# Tuning a minibinder against a Kocuria TetR/AcrR family protein

The target is a Kocuria protein containing the C-terminal domain of a TetR/AcrR family transcriptional regulator, and the sequence here may cover just one domain. Its binding site is mostly helical, with some loop residues, and the binder is a 76-residue protein with three helices.

Target sequence: MSYWDHRKPVHRTRAVDDLFDLGLDHALGADPAVRHAVDTCELTGLMLAYHAHLTRHGWACLVIGMRAPRGPHYLRLSERMIALLDELGAPDPLSAAYTLATFTLGSALTQPMAPFERAAPVDAEIAPRYARLHTEHPVDTDAVFRSGLTALTRTALTRDDTDGAGHGGARQGPR

Starting binder: GALTIEMMRDVTEQVKDILDPDEFNKAMDGIQAKYNQAADDSDDPVEKDQYKRSGEQLRDLSDIIFEVIQELEAAE

A model of the two together, with the target as the first chain:
Amino acid sequence: MSYWDHRKPVHRTRAVDDLFDLGLDHALGADPAVRHAVDTCELTGLMLAYHAHLTRHGWACLVIGMRAPRGPHYLRLSERMIALLDELGAPDPLSAAYTLATFTLGSALTQPMAPFERAAPVDAEIAPRYARLHTEHPVDTDAVFRSGLTALTRTALTRDDTDGAGHGGARQGPR
Amino acid sequence: GALTIEMMRDVTEQVKDILDPDEFNKAMDGIQAKYNQAADDSDDPVEKDQYKRSGEQLRDLSDIIFEVIQELEAAE
């Protein structure tokens, strides 16, 4: 149903916050790489497409971080992420999805600022290791994202308590 | 960053309730002109580039919201 609140029966008057929610979902629905990834990609491909989308639309990171999006494209993306983590055997697919999504948002929001971060001086008297490494080589932000995604996915799939019952093991009892 | 949050606040303040796409575009053009002027007025290269990037984000956001407003009007 596409009806608005009866107190606002026409969409001539809209709060800008509603437009941010609609804009986020419109942008997700219009992104062919995201649509393809939701339909066909494994977890890494899905997260890479999502990361690229958010890097291009930095304002979307703020909408997601400050609001609870519930548009259909955002929900399909979220459902696919959770489903893939569930299929991989994550003991808590929802928390795993939050972990990966949060990392993806943080990386996408900060990655475009990497050139400015590189140019900003580091006070070597306060931070000598940072200052030295900062000037020795650039950080490859795409490689950092992929590496972090891999590590966080592995952590999300791992049971961290051998005394507890788990879903991933073939054996759950004592020997 | 902080300038992206400021950009979204400026959009909120200038365009609380939009009745049509032309009014929305005019408001967005006004904010864009402010960012262009702020970049021109700054003598800090980092700050100038931050205003430029905020303007790019504003343009991207405004293009998307313009399409949304047009779709809502077409559904009338």

All structures and changes in binding described here are computed predictions, not measurements. Each trial makes substitutions in the working design, meaning the best design so far, and is judged against it.

## Trial 1: Aspartate 17 to leucine, glutamine 57 to histidine

Binder Asp17, in a loop, rests against target Thr13. Binder Gln57, on helix 3, hydrogen bonds to the target backbone at Arg56, Gly58 and Trp59. Predicted affinity comes back lower, so the starting design stays.

The leucine finds no stable partner, and the histidine touches target Gly58 without those hydrogen bonds. Their loss is a plausible cause, though either substitution could be responsible.

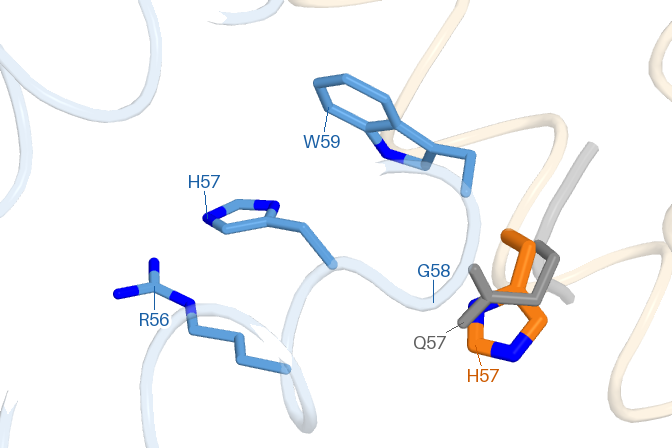
Glutamine 57 to histidine beside target Arg56, His57, Gly58 and Trp59, with the old side chain gray, the new one orange and target residues blue. Throughout, dashed lines are the polar contacts of just the one model drawn; the text goes by what most predictions agree on, which may be fewer bonds.

## Trial 2: Leucine 19 to glutamine, leucine 61 to glutamate

Binder Leu19, in a loop, grazes target Arg12 and Thr13, while binder Leu61 on helix 3 sits against target Phe20 and Trp59. This variant is predicted to bind far less strongly and is dropped.

The pose shifts, and the glutamate leaves target Phe20 to hydrogen bond with target His57 and Trp59. Those bonds probably cannot repay the cost of placing a charge on an aromatic patch. The glutamine has no lasting contact.

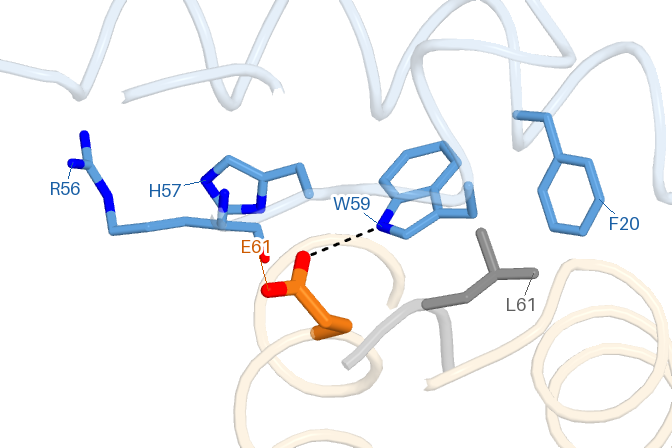
Leucine 61 to glutamate, with target Phe20, Arg56, His57 and Trp59.

## Trial 3: Glutamate 71 to phenylalanine

Binder Glu71, late in helix 3, just reaches target His26. With the working design as the baseline, phenylalanine lowers predicted affinity and is not kept.

The ring settles on nothing in the target, so it may simply leave a greasy group exposed to water.

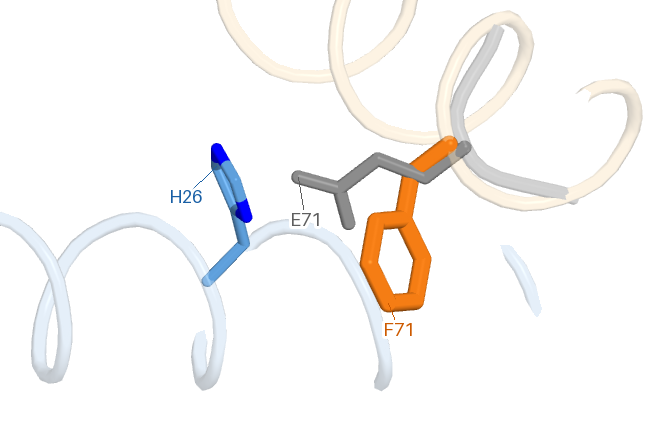
Glutamate 71 to phenylalanine, with target His26.

## Trial 4: Aspartate 17 to glutamate, leucine 61 to valine

Binder Asp17 contacts target Thr13, and binder Leu61 contacts target Phe20 and Trp59. Under these substitutions, modelled affinity goes down, and both are discarded.

The glutamate only brushes target Arg7. Valine still meets both rings, but it is shorter than leucine and less suited to a helix, which may contribute.

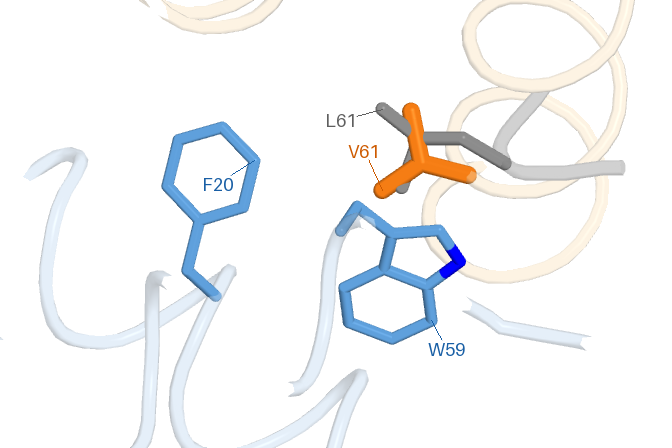
Leucine 61 to valine, with target Phe20 and Trp59.

## Trial 5: Glutamine 57 to asparagine, leucine 61 to methionine

Binder Gln57 bonds to the target backbone from Arg56 to Trp59, and binder Leu61 lies on target Phe20 and Trp59. Predicted affinity is essentially flat, so the working design stands.

Asparagine keeps a hydrogen bond to the backbone of target Gly58, and methionine reaches both rings. Each seems to preserve enough of the original chemistry.

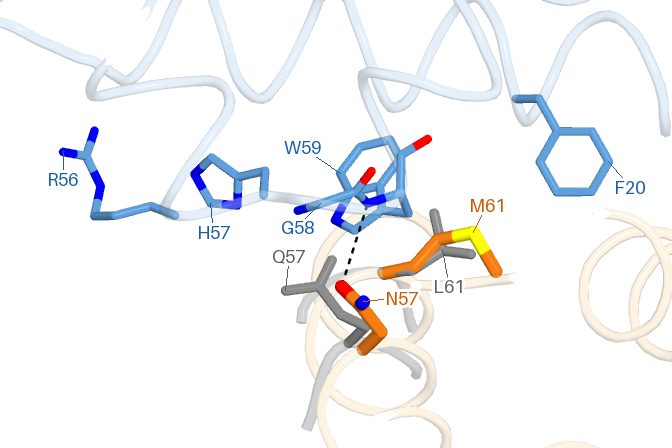
Glutamine 57 to asparagine and leucine 61 to methionine, with target Phe20, Gly58 and Trp59.

## Trial 6: Isoleucine 64 to threonine, glutamate 73 to lysine

On binder helix 3, Ile64 covers target Gly23, His26, Ala27 and Trp59, while binder Glu73 has no regular partner. The variant is expected to bind about as strongly and is not adopted.

Threonine retains those contacts except target Ala27, and the lysine stays off the interface. Threonine's similar branching may explain the tolerance.

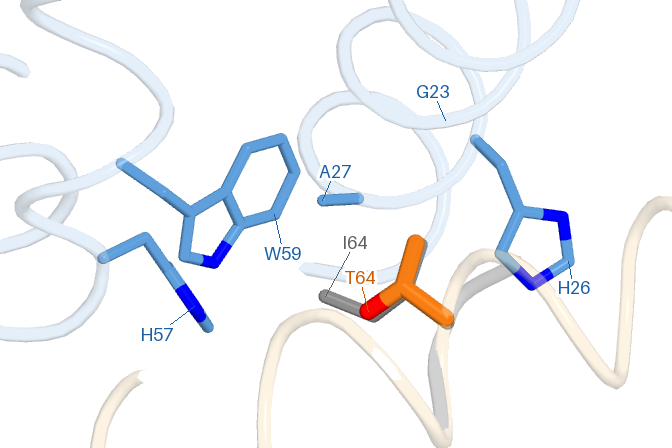
Isoleucine 64 to threonine, with target Gly23, His26, Ala27 and Trp59.

## Trial 7: Threonine 12 to glutamate, isoleucine 69 to tyrosine

Binder Thr12, on helix 1, touches target Val16, and binder Ile69, on helix 3, skims target Leu19. Relative to the working design, the pair raises predicted affinity, and both are carried forward.

In a shifted pose, the glutamate lies against target Phe20 and forms a salt bridge with target Arg67, while the tyrosine rests on target Leu19. Binder Ile5 also gains target Gly65 and Met66. Charge pairing and added packing could both help, and this trial cannot separate them.

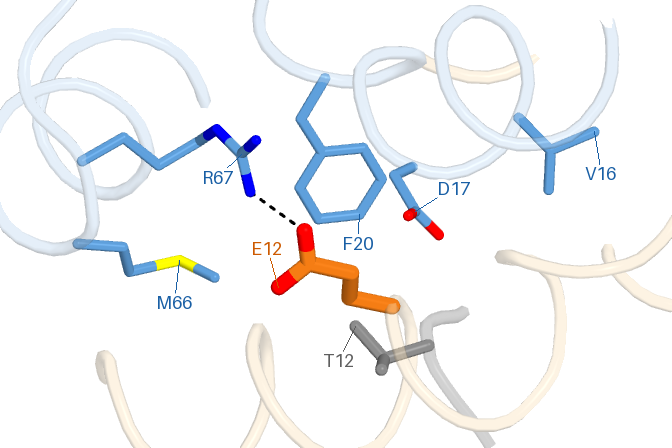
Threonine 12 to glutamate, with target Val16, Phe20 and Arg67.

## Trial 8: Methionine 8 to tryptophan, aspartate 17 to isoleucine

Binder Met8, on helix 1, nestles among target Phe20, Leu62 and Met66. Binder Asp17 now grazes target Val16. With these substitutions, computed affinity falls steeply, and neither is kept.

Tryptophan adds target Val63, but binder Ile5 loses target Gly65 and Met66, and the new isoleucine has no stable contact. The bulky ring may wedge helix 1 away, though the loop substitution could share the blame.

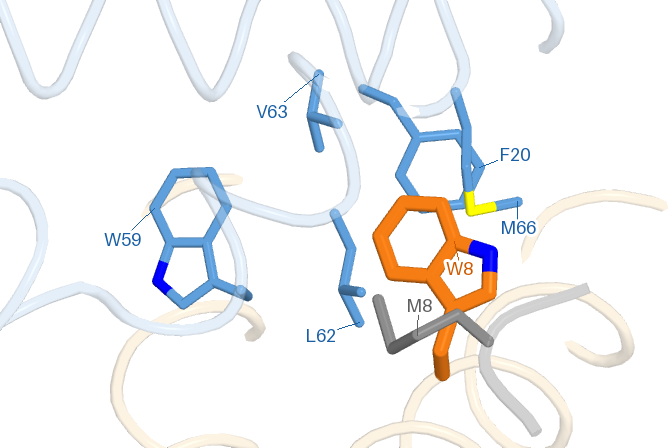
Methionine 8 to tryptophan, with target Phe20, Leu62, Val63 and Met66.

## Trial 9: Leucine 19 to arginine

Binder Leu19 now leans on target Arg12. Predicted affinity comes back about level, and leucine stays.

Arginine holds no consistent contact, suggesting that this loop interaction contributes little.

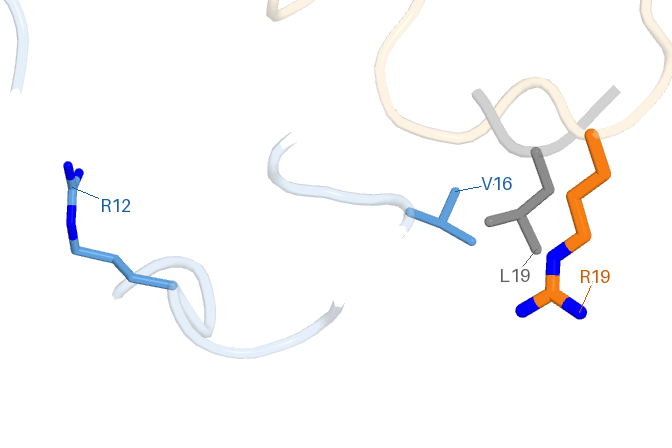
Binder leucine 19 to arginine, with target Arg12 and Val16.

## Trial 10: Methionine 8 to glutamine, aspartate 17 to lysine

Binder Met8 sits among target Phe20, Leu62 and Met66, and binder Asp17 lightly touches target Val16. The variant is predicted to bind much less strongly and is set aside.

The complex cannot be modelled with confidence, so there are no new contacts to interpret. A polar amide plausibly suits this oily pocket poorly, but the charge reversal at position 17 may also matter.

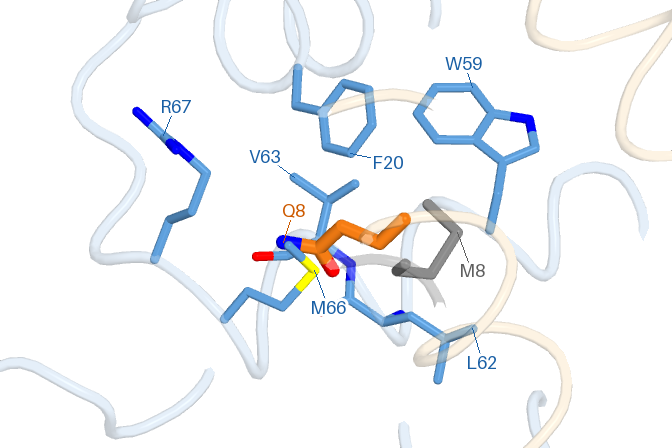
Methionine 8 to glutamine, laid onto the earlier design's pose, with target Phe20, Leu62 and Met66.

## Trial 11: Tyrosine 69 to histidine

Binder Tyr69 rests on target Leu19. Against the working design, histidine sharply lowers predicted affinity, so tyrosine stays.

Histidine still touches that leucine, yet the binder loses its Glu12 salt bridge, its Ile5 contact with target Gly65 and its Leu61 contact with target Phe20. A more polar ring here may unsettle how the whole binder sits.

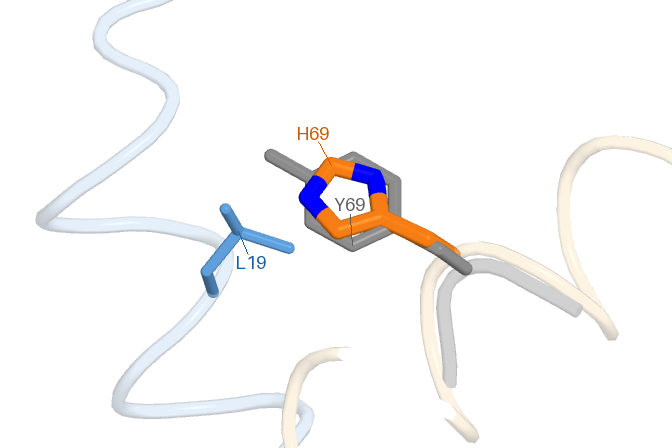
Tyrosine 69 to histidine, with target Leu19.

## Trial 12: Glutamate 12 to serine

Binder Glu12 lies against target Phe20 and pairs with target Arg67. Under this substitution, expected affinity goes down, and glutamate is retained.

Serine only brushes target Val16 and Asp17. Since nothing else is substituted, this supports a role for glutamate's reach and charge.

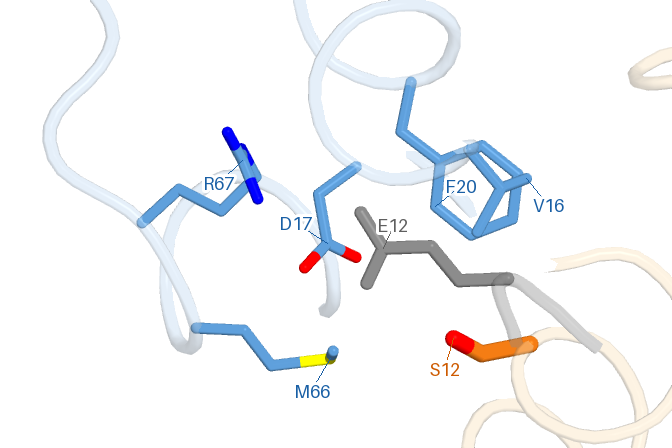
Glutamate 12 to serine, with target Val16, Asp17, Phe20 and Arg67.

## Trial 13: Arginine 53 to tyrosine, glutamate 71 to aspartate

Binder Arg53, on helix 3, skims target Pro112 and Met113, and binder Glu71 now hydrogen bonds to target His26. The affinity prediction is roughly flat, leaving the working design unchanged.

Tyrosine settles onto target Pro112 and Met113, while the shorter aspartate gives up the hydrogen bond. A gain and a loss may cancel, or both may be minor.

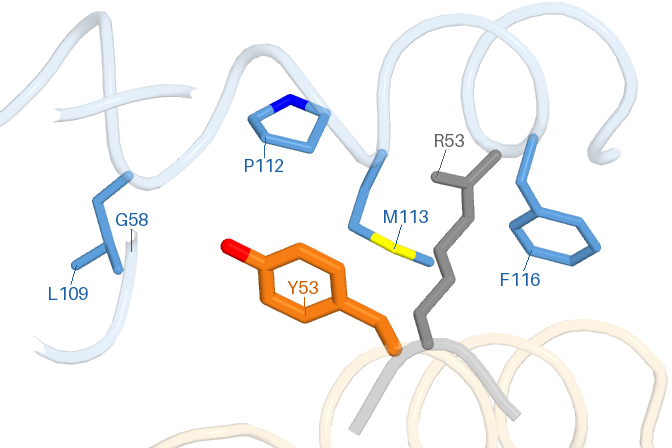
Arginine 53 to tyrosine, with target Pro112, Met113 and Phe116.

## Trial 14: Alanine 2 to proline

Binder Ala2, in the N-terminal loop, makes no lasting contact with the target. The proline variant is predicted to bind more strongly and becomes the working design.

Proline has no stable partner either, so contacts do not explain the gain. It might stiffen the segment leading into helix 1.

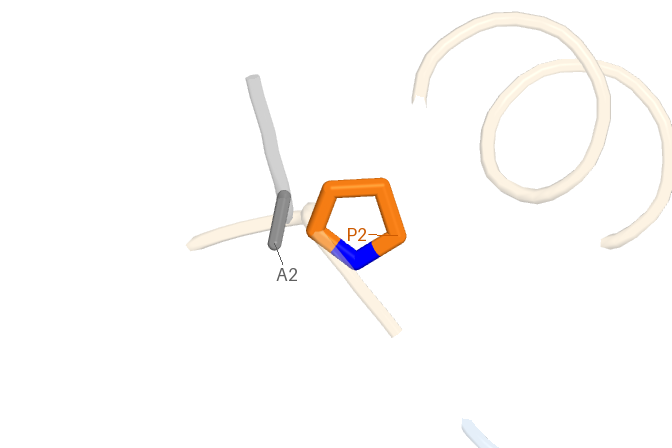
Alanine 2 to proline, with no target residue near enough to draw.

## Trial 15: Leucine 61 to threonine

Binder Leu61 spans target Phe20 and Trp59. Compared with the working design, threonine greatly lowers modelled affinity and is rejected.

Threonine keeps only target Trp59, the pose shifts, and binder Glu12 loses its salt bridge. A new one between binder Arg9 and target Asp17 apparently cannot compensate. Together with the glutamate, valine and methionine variants, this suggests that position 61 needs both length and nonpolar character.

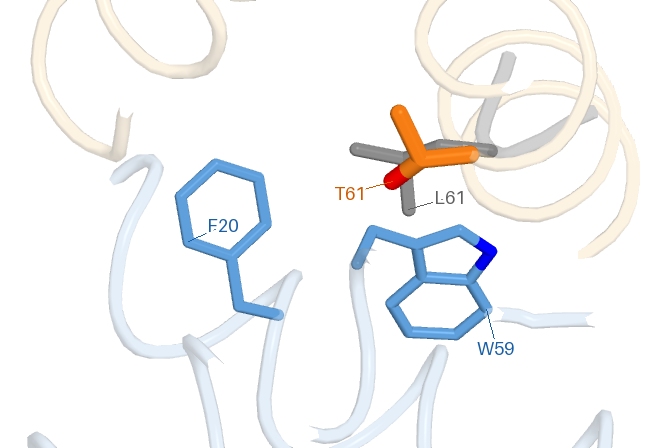
Leucine 61 to threonine, with target Phe20 and Trp59.

## Trial 16: Isoleucine 5 to leucine, valine 68 to serine

Binder Ile5, on helix 1, touches target Gly65 and Met66, and binder Val68, on helix 3, touches target Leu22 and His26. With this pair, predicted affinity drops, and neither is carried forward.

Leucine trades target Gly65 for Leu62, serine keeps valine's neighbours, and binder Ile65 loses target Phe20. Serine probably buries less nonpolar surface, although its effect is not isolated.

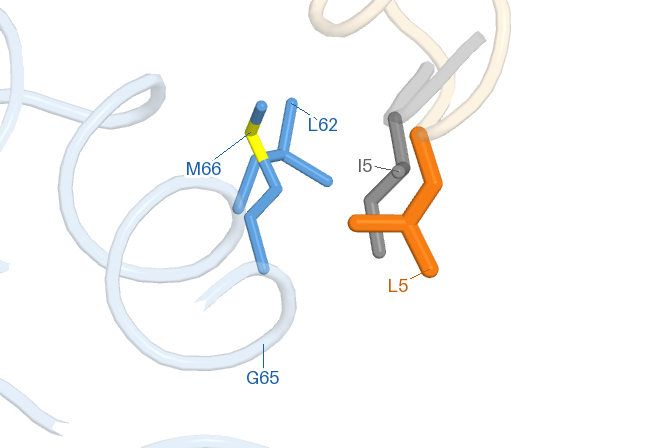
Isoleucine 5 to leucine, with target Leu62, Gly65 and Met66.

## Trial 17: Aspartate 20 to glutamate, glutamate 76 to lysine

Binder Asp20 and Glu76 are loop residues, neither with a regular target partner in the working design. Computed affinity comes back lower, so both stay as they are.

The replacements also lack stable contacts, leaving no clear explanation. One possibility is that a positive C-terminus is unwelcome near the target's arginine-rich N-terminal stretch.

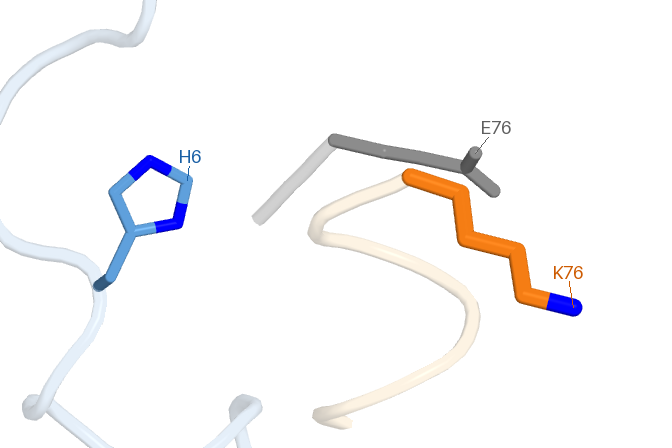
Glutamate 76 to lysine, with target His6.

## Trial 18: Tyrosine 35 to phenylalanine, tyrosine 69 to leucine

Binder Tyr35, on helix 2, is off the interface, while binder Tyr69 now contacts target Tyr3, Trp4 and Leu19. The variant is expected to bind more strongly, and both substitutions are kept.

Phenylalanine remains off the interface and leucine only grazes target Leu19, but binder Glu76 gains a salt bridge with target Arg12. Better seating of helix 3 or better internal packing could be responsible, and neither substitution can be credited alone.

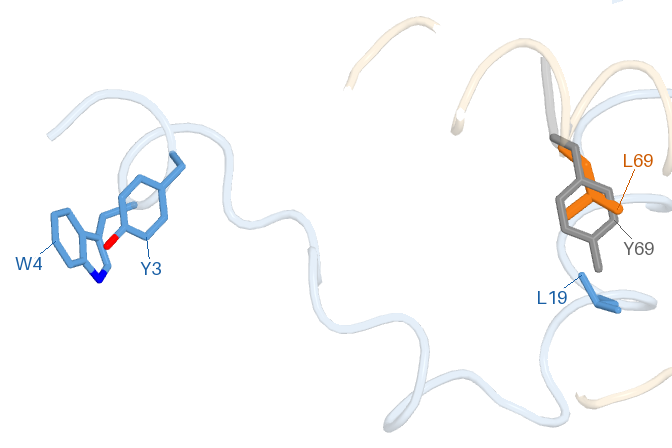
Tyrosine 69 to leucine, with target Tyr3, Trp4 and Leu19.

## What this target wants from a binder

The best design comes from trial 18 and is predicted to bind far better than the start. It carries Pro2, Glu12, Phe35 and Leu69.

Final binder: GPLTIEMMRDVEEQVKDILDPDEFNKAMDGIQAKFNQAADDSDDPVEKDQYKRSGEQLRDLSDIIFEVLQELEAAE

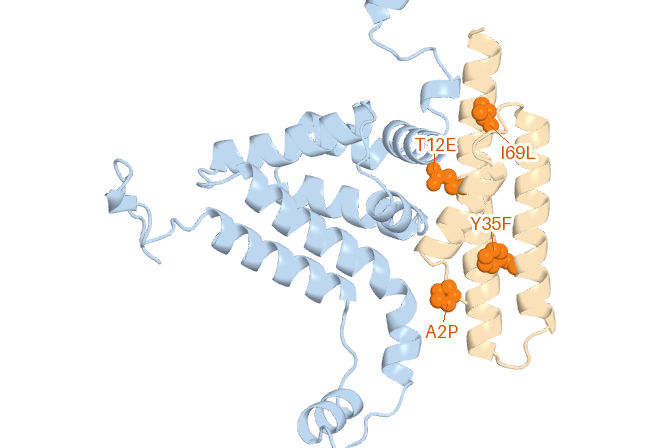
The final complex, with the target pale blue, the binder pale orange and side chains that differ from the start as orange spheres.

The predictions favor a nonpolar centre around target Phe20. Binder position 61 suits leucine or methionine, spanning target Phe20 and Trp59, and binder position 8 suits methionine, among target Phe20, Leu62 and Met66. Binder Ile64, Ile65 and Val68 extend that surface, with threonine apparently tolerated at 64.

Around this centre, they favor glutamate at binder position 12, facing target Arg67. The final model also pairs binder Asp60 with target His57 and Trp59, binder Glu67 with target His26, and binder Glu76 with target Arg12, though none of these is tested alone. Proline is favored at binder position 2, and tyrosine and leucine at 69 each appear in improved designs.

The clearest things to avoid in the binder are threonine at 61, histidine at 69, serine at 12 and phenylalanine at 71. Paired substitutions also argue, less directly, against a charged or shorter residue at 61, a bulky or polar one at 8, serine at 68 and lysine at 76.